# Exploring a nanobody interface with a mycobacterial NTF2 family protein

The target is a nuclear transport factor 2 (NTF2) family protein from Mycobacterium avium complex. The site combines a helical surface with nearby loops and strands.

Target sequence: MNRDLVLSALKRHRELFNAGDRDRWLANLADEPVLEEPVGSAVRRGWEHFAQIFDVVHLTPGLRLPEPDIVVVSGREAAISFKAPAGTDRLTDVVEIFTVGDDGRIAGVRTFIDPEALPT

Starting binder, a 120-residue nanobody: QVQLQESGGGLVQAGGSLRLSCAASGSLDRFNILGWYRQAPGKEREQVAGINRGGDTAYADSVKGRFTISRDNDTVYLQMNSLKPEDTAVYYCAAVEYLKGNIFEYDLYWGQGTQVTVSS

Structure prediction before any mutation:
């Protein structure tokens, strides 16, 4: 039950994002979703912060959410890993922790990025 | 402070062309991504085109083959050919500046918008 709920939420999140379906992607978020990206920075509350990420990424040529390399589900949370651009021509590892609400909507995202792997 | 100002909007007949320009109060060199959005009455703002420092471009499917984004050091352009009534919208220039050189921390700047109206 929880595993399928969480896996479905992650799949919808990635697929709607990559399809550019802004309205349905935002509708897959809880009413007051929480964003910490990267972990250690200010915690932001509200869908508008997610909308900004959607808009920035879709301006970026060639940038899409890849299929995760690792997915681990525990209760209503999941840890995923994937590689993301770090500068113009290399990738770095990213880990995200998703929290999924009872209704299957994304309630929170915390994104771990090693600051030593990023350009200075 | 960053101020983006669009120009080149107006009224044009279907099948016609317009070229939009967007200038910043300073150099565009500080921005990692430049692009255009549009918003038609009663609709959500949607991506039109983006360009990165390397000259890579991305386009919405609805405009691919008809619109071309380009830039020089001072100005980003949107050449709009074969215009259709459904292209009628306010067009916004957008600029993304990465903080600390990474894609996870950024500022997003918007222009004031310029009206494009395509008559049948």
């Amino acid at each position: 039950m929880n595993r399928d709920l969480v896996l479905s939420a992650l799949k919808r999140h990635r697929e709607l994002f990559n399809a550019g379906d802004r309205d349905r992607w935002l509708a897959n978020l809880a009413d007051e979703p929480v964003l910490e990206e990267p972990v250690g920075s200010a915690v932001r509350r509200g869908w508008e912060h997610f909308a900004q990420i959607f808009d920035v990424v879709h301006l970026t040529p060639g940038l899409r959410l890849p299929e995760p390399d690792i997915v681990v589900v525990s209760g209503r949370e999941a840890a995923i890993s994937f590689k993301a651009p770090a500068g113009t021509d290399r990738l770095t590892d990213v880990v995200e922790i998703f929290t999924v609400g009872d209704d299957g909507r994304i309630a929170g995202v915390r994104t771990f990025i090693d600051p030593e792997a990023l350009p200075t | 402070q960053v101020q983006l100002q669009e120009s080149g909007g107006g009224l044009v007949q279907a099948g016609g062309s317009l070229r939009l320009s967007c200038a910043a109060s300073g150099s565009l060199d500080r921005f990692n991504i430049l692009g255009w959005y549009r918003q038609a009455p009663g609709k959500e703002r949607e991506q039109v085109a983006g360009i990165n420092r390397g000259g890579d471009t991305a386009y919405a499917d609805s405009v691919k083959g008809r619109f071309t984004i380009s830039r020089d050091n001072d100005t980003v352009y949107l050449q709009m050919n074969s215009l259709k009534p459904e292209d009628t919208a306010v067009y916004y220039c957008a600029a993304v500046e990465y903080l600390k050189g990474n894609i996870f921390e950024y500022d997003l700047y918007w222009g004031q918008g310029t009206q494009v109206t395509v008559s049948s």

All structures and binding outcomes here are computed, with none measured experimentally. Numbering is sequential along each chain, not an antibody scheme.

Initially, the binder's framework, CDR1 and part of CDR3 meet the target helix around Asp55, Val56 and Leu59. CDR2 rests against target Pro61, while the middle of CDR3 reaches target Pro85, Val94, Ile113 and Leu118. Each variant is made from the baseline, the best design so far.

## N102R/I103D

With N102R/I103D in place, predicted engagement is far worse than the baseline's. In CDR3, Asn102 originally lies against target Leu118 and Ile103 against target Pro85. The variant cannot be placed reliably, so its contacts are unknown. Putting charges beside these nonpolar residues may cost hydration without supplying a partner.

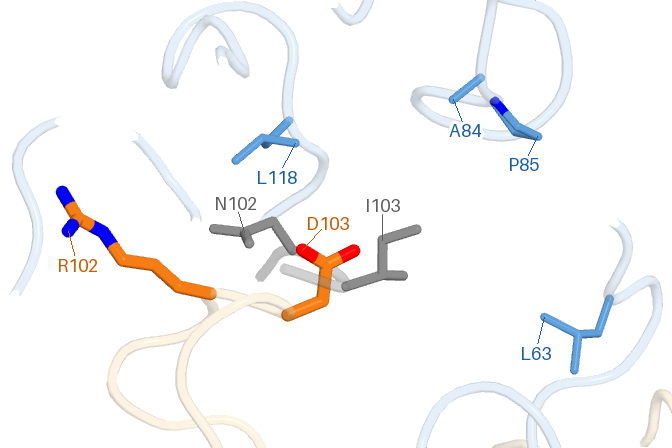
N102R/I103D near target Pro85 and Leu118, with old side chains gray, new ones orange and target residues blue. The close-ups each come from a single predicted structure, whose polar contacts are dashed; the text goes by what most predictions agree on, which may be fewer bonds.

## G35Y/N52R

If we introduce G35Y/N52R, we see much looser modelled binding. CDR1 Gly35 grazes target Leu59 in the baseline, and CDR2 Asn52 meets target Pro61. Both replacements are larger and could crowd this region, though there is no dependable pose to check.

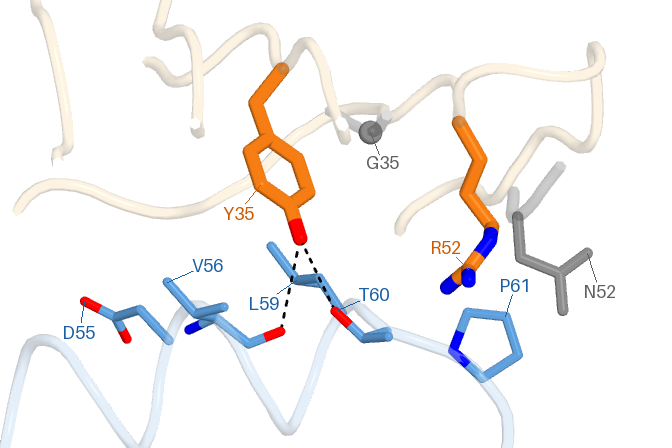
G35Y/N52R beside target Leu59, Thr60 and Pro61.

## I51T/N102M

I51T/N102M is predicted to be roughly affinity-neutral, and is not carried forward. CDR2 Ile51 brushes target Leu59 and Pro61, whereas Thr51 brushes only Leu59. Binder Met102 keeps the contact of Asn102 with target Leu118, so a more hydrophobic side chain seems tolerated without evident benefit.

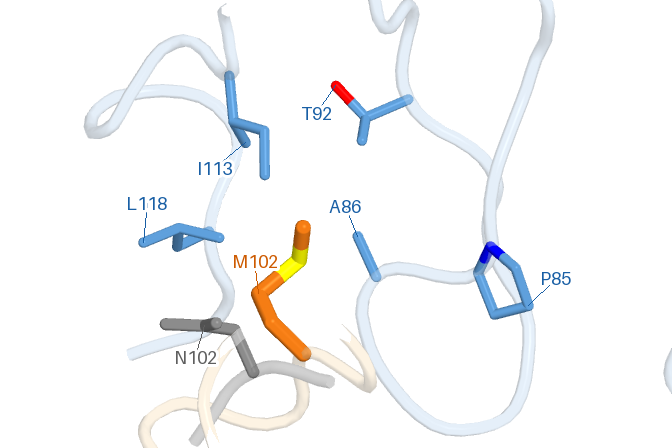
N102M near target Pro85, Ile113 and Leu118.

## I33F/G50M

Under I33F/G50M, computed affinity drops sharply. In the baseline, CDR1 Ile33 sits against target Leu59 and Thr60, and CDR2 Gly50 skims target Leu59 and Pro61. The variant's position is uncertain, but its added bulk may not fit at the end of the helix.

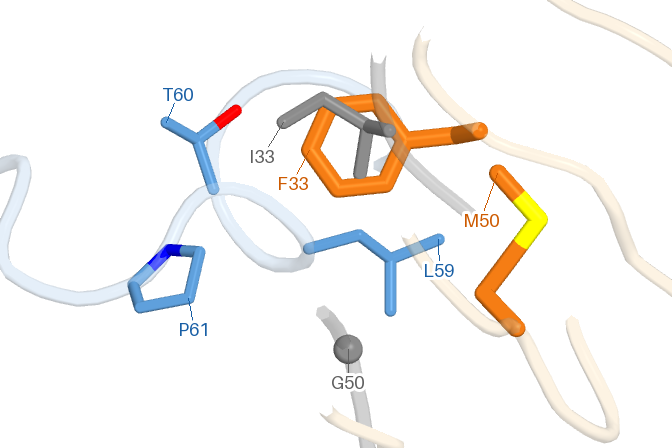
I33F/G50M with target Leu59, Thr60 and Pro61.

## E105R/Y106W

The E105R/Y106W variant is expected to engage the target about as strongly as the baseline, which stays. In CDR3, Glu105 touches target Pro38, but Arg105 finds no lasting partner. Trp106 keeps the tyrosine's contacts with target Gln52 and Val56 and adds Ile53, while binder Phe104 gains target Leu118. The gains and the loss may cancel, or each may matter little.

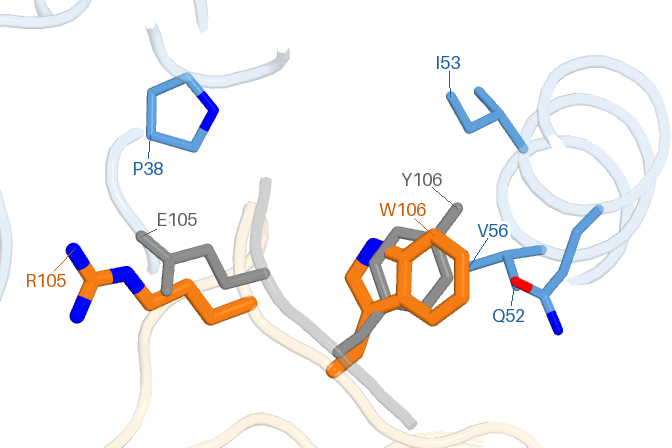
E105R/Y106W with target Pro38, Gln52, Ile53 and Val56.

## D56Y/N102D

With D56Y/N102D in place, modelled engagement is much poorer. CDR2 Asp56 originally meets target Pro61, and binder Asn102 meets target Leu118. No trustworthy complex emerges. A carboxylate beside leucine could be unfavorable, as could the tyrosine's bulk.

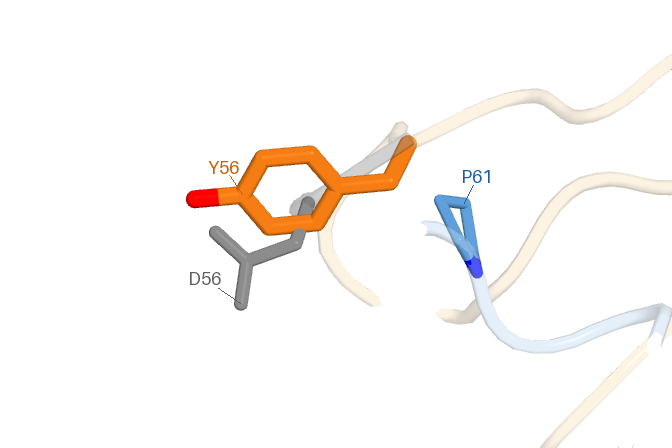
D56Y beside target Pro61.

## G101W/E105V

Introducing G101W/E105V gives far looser predicted binding. In the baseline CDR3, Gly101 just reaches target Pro119 and Glu105 rests on target Pro38. The new contacts cannot be assigned, but a large indole and a branched valine might distort the loop.

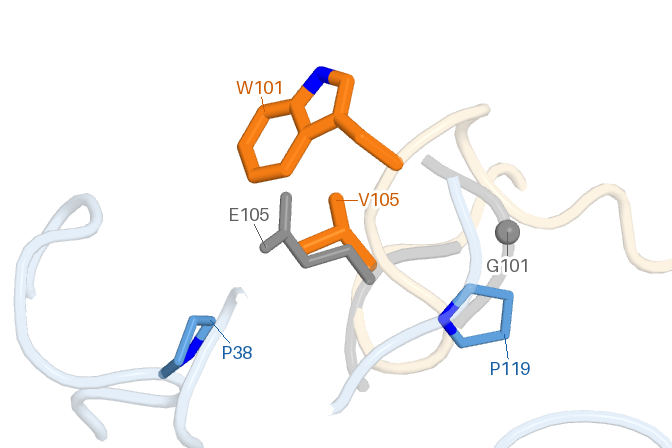
G101W/E105V laid onto the earlier design's pose, near target Pro38 and Pro119.

## N52R/D56G/F104L

N52R/D56G/F104L is computed to be strongly affinity-reducing. Binder Asn52 and Asp56 originally touch target Pro61, while CDR3 Phe104 nestles among target Glu37, Val94 and Ile113. Leucine may fill that space less well than a ring, but the variant lacks a reliable pose and the CDR2 substitutions could equally be responsible.

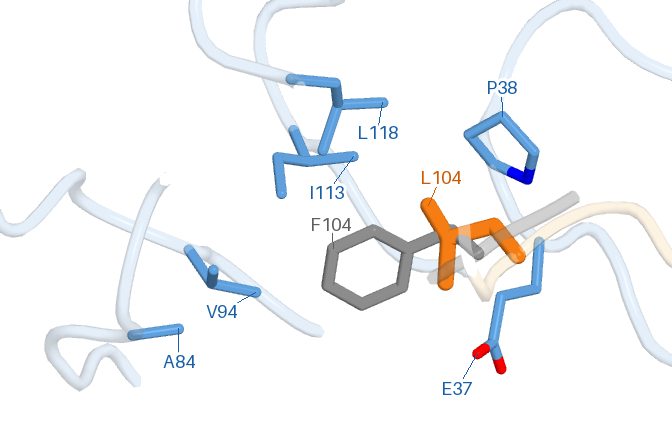
F104L among target Glu37, Val94 and Ile113.

## V96D/N102P/F104Y

Under V96D/N102P/F104Y, expected affinity falls steeply. Baseline CDR3 Val96 contacts target Val56, Asn102 meets target Leu118, and Phe104 faces the target's Val94 patch. With no settled pose, possible causes include a buried charge, a backbone constrained by proline and an unpartnered hydroxyl.

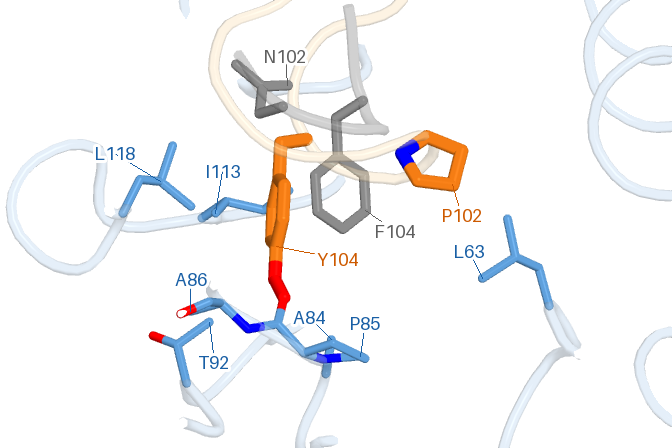
N102P/F104Y near target Ala84, Ile113 and Leu118.

## I51P/T57D/E105Y

The I51P/T57D/E105Y variant engages the target far less strongly in the prediction. CDR2 Ile51 and Thr57 originally make only glancing contact around target Pro61, and binder Glu105 touches target Pro38. These modest contacts explain little, and the new ones are unresolved. Proline might disrupt the nanobody's own backbone.

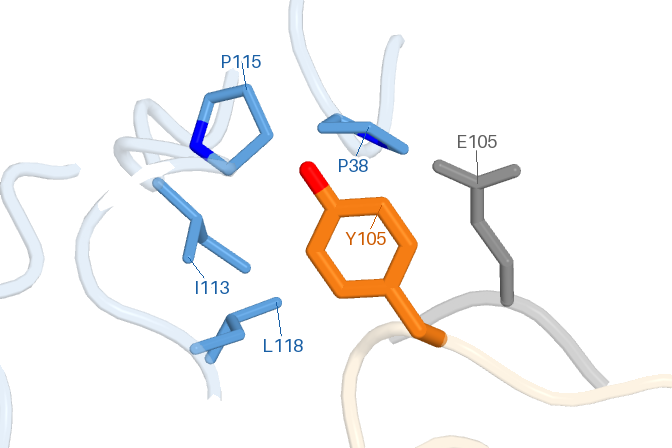
E105Y near target Pro38, Ile113 and Pro115.

## T57W/V96L/N102M

With T57W/V96L/N102M in place, computed engagement is far worse. The original binder residues lie by target Pro61, Val56 and Leu118, respectively, and the variant has no convincing placement. Since Met102 is tolerated alongside I51T, suspicion falls on the extra bulk at binder position 57 or 96.

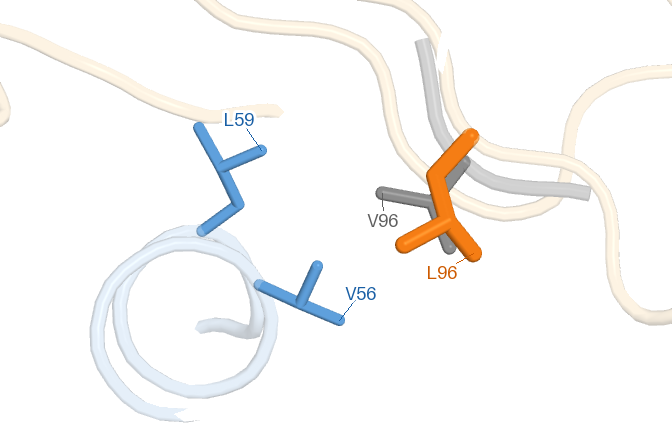
V96L beside target Val56 and Leu59.

## G50N/K100L/G101T

If we introduce G50N/K100L/G101T, predicted binding loosens greatly. Binder Gly50 originally skims target Leu59 and Pro61, while CDR3 Lys100 and Gly101 brush target Pro119. The resulting geometry is uncertain, though replacing the glycines could remove needed room or flexibility.

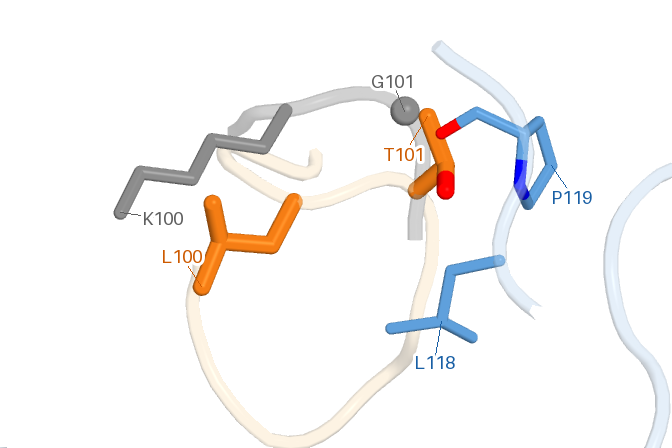
K100L/G101T laid onto the earlier design's pose, near target Leu118 and Pro119.

## K100F/Y106H

K100F/Y106H is modelled as a strongly affinity-reducing change. Binder Lys100 has only marginal contact with target Pro119, whereas Tyr106 lies across target Gln52 and Val56. The smaller, polar histidine may cover the helix poorly, but no reliable pose supports this, and Phe100 may contribute.

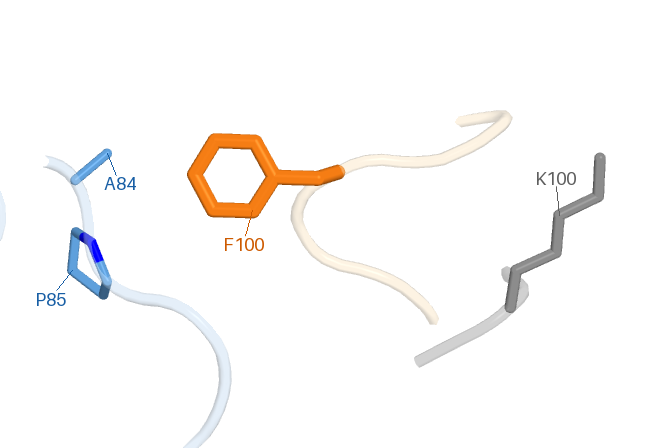
K100F laid onto the earlier design's pose, near target Ala84 and Pro85.

## G101N/Y106W

Under G101N/Y106W, predicted affinity goes up, and this variant replaces the starting design as the baseline. Binder Asn101 settles against target Pro119, which glycine only grazes. Binder Trp106 again adds target Ile53 to Gln52 and Val56, plausibly because its broader ring covers more helix. Y106W is about neutral with E105R, however, so either Asn101 helps here or Arg105 masks a benefit there.

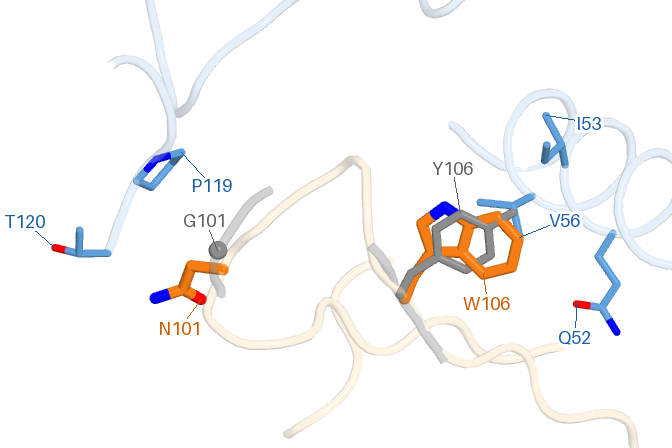
G101N/Y106W with target Gln52, Ile53, Val56 and Pro119.

## N101G/F104W

The N101G/F104W variant is predicted to engage the target more strongly, and becomes the baseline. In the preceding design, binder Phe104 contacts target Ala84, Val94 and Ile113. Trp104 keeps these, reaches target Glu37 and Thr111, and hydrogen-bonds to the backbone of target Pro85. Indole offers both a wide nonpolar face and an NH donor, which seems to suit this patch.

Restored binder Gly101 only brushes target Ala86, Gly87 and Pro119, while binder Ile103 gains target Ala86. Asn101 is thus dispensable in this setting, although the effects of the two substitutions cannot be separated.

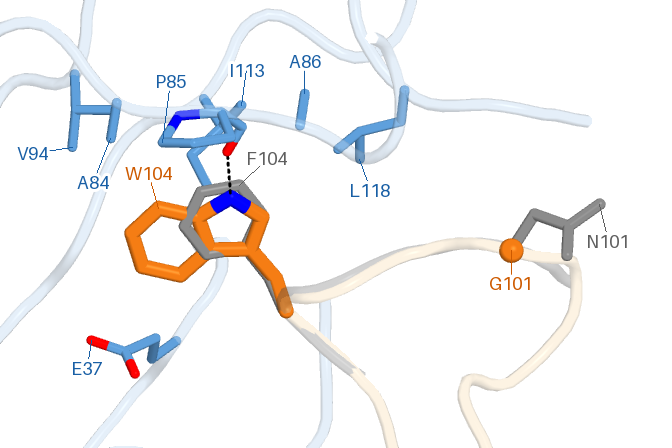
N101G/F104W with target Glu37, Ala84, Pro85, Val94 and Ile113.

## A58D/K100N/I103F

With A58D/K100N/I103F in place, modelled engagement is better than the baseline's, and all three are kept. CDR2 Asp58 retains the alanine's contact with target Pro61, adding a hydrogen bond to the target's Gly62 backbone and a salt bridge with its Arg64. Here a new charge has partners that may repay the loss of water.

Binder Phe103 keeps the isoleucine's contacts with target Pro85 and Ala86, reaches Leu63, and forms a backbone-to-backbone hydrogen bond with Ala86. Binder Asn100, like the lysine, stays at the fringe by target Pro119. Elsewhere, binder Gln47 gains target Leu59, binder Trp106 gains target His49, and binder Glu105 loses target Pro38. The credit belongs to the combination.

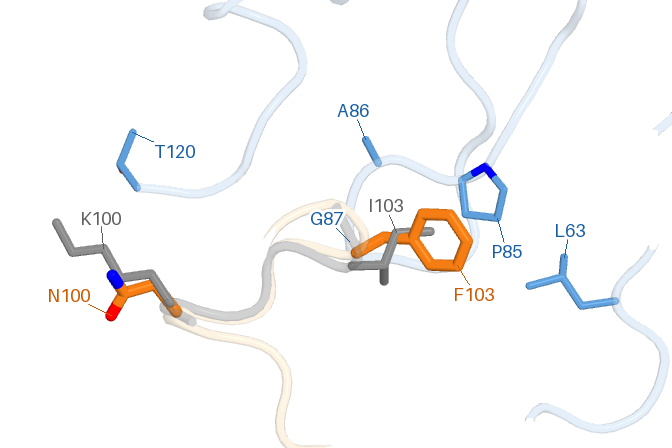
K100N/I103F near target Leu63, Pro85 and Ala86.

## The final design: A58D/K100N/I103F/F104W/Y106W

This last baseline is the best design overall. Its predicted binding is far better than the starting design's, and its interface is modelled with confidence.

Final sequence: QVQLQESGGGLVQAGGSLRLSCAASGSLDRFNILGWYRQAPGKEREQVAGINRGGDTDYADSVKGRFTISRDNDTVYLQMNSLKPEDTAVYYCAAVEYLNGNFWEWDLYWGQGTQVTVSS

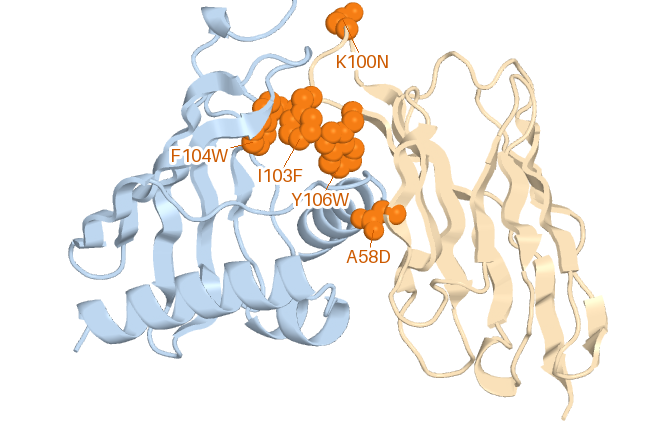
The whole final complex, with the target pale blue, the binder pale orange and side chains that differ from the start as orange spheres.

## What this target wants from a binder

The predictions favor large aromatic side chains in CDR3: Phe103 against target Leu63 and Pro85, Trp104 against target Val94 and Ile113 with a hydrogen bond to the Pro85 backbone, and Trp106 along the target helix from His49 to Val56. In CDR2, they favor an acidic residue at 58, facing target Arg64.

Retained binder residues carry the rest. Aliphatic Ile33, Val96 and Leu108 cover the helix, and neutral Asn102 meets target Leu118. Framework Tyr37 hydrogen-bonds to the backbone of target Asp55, and Glu44 pairs with target Arg22.

The predictions disfavor variants that enlarge binder Gly35 or Gly50, put arginine at 52, replace Val96, charge 102 or 103, shrink the aromatics at 104 or 106, or introduce proline at 51 or 102. Each of these comes with other substitutions, so they are cautions rather than isolated effects.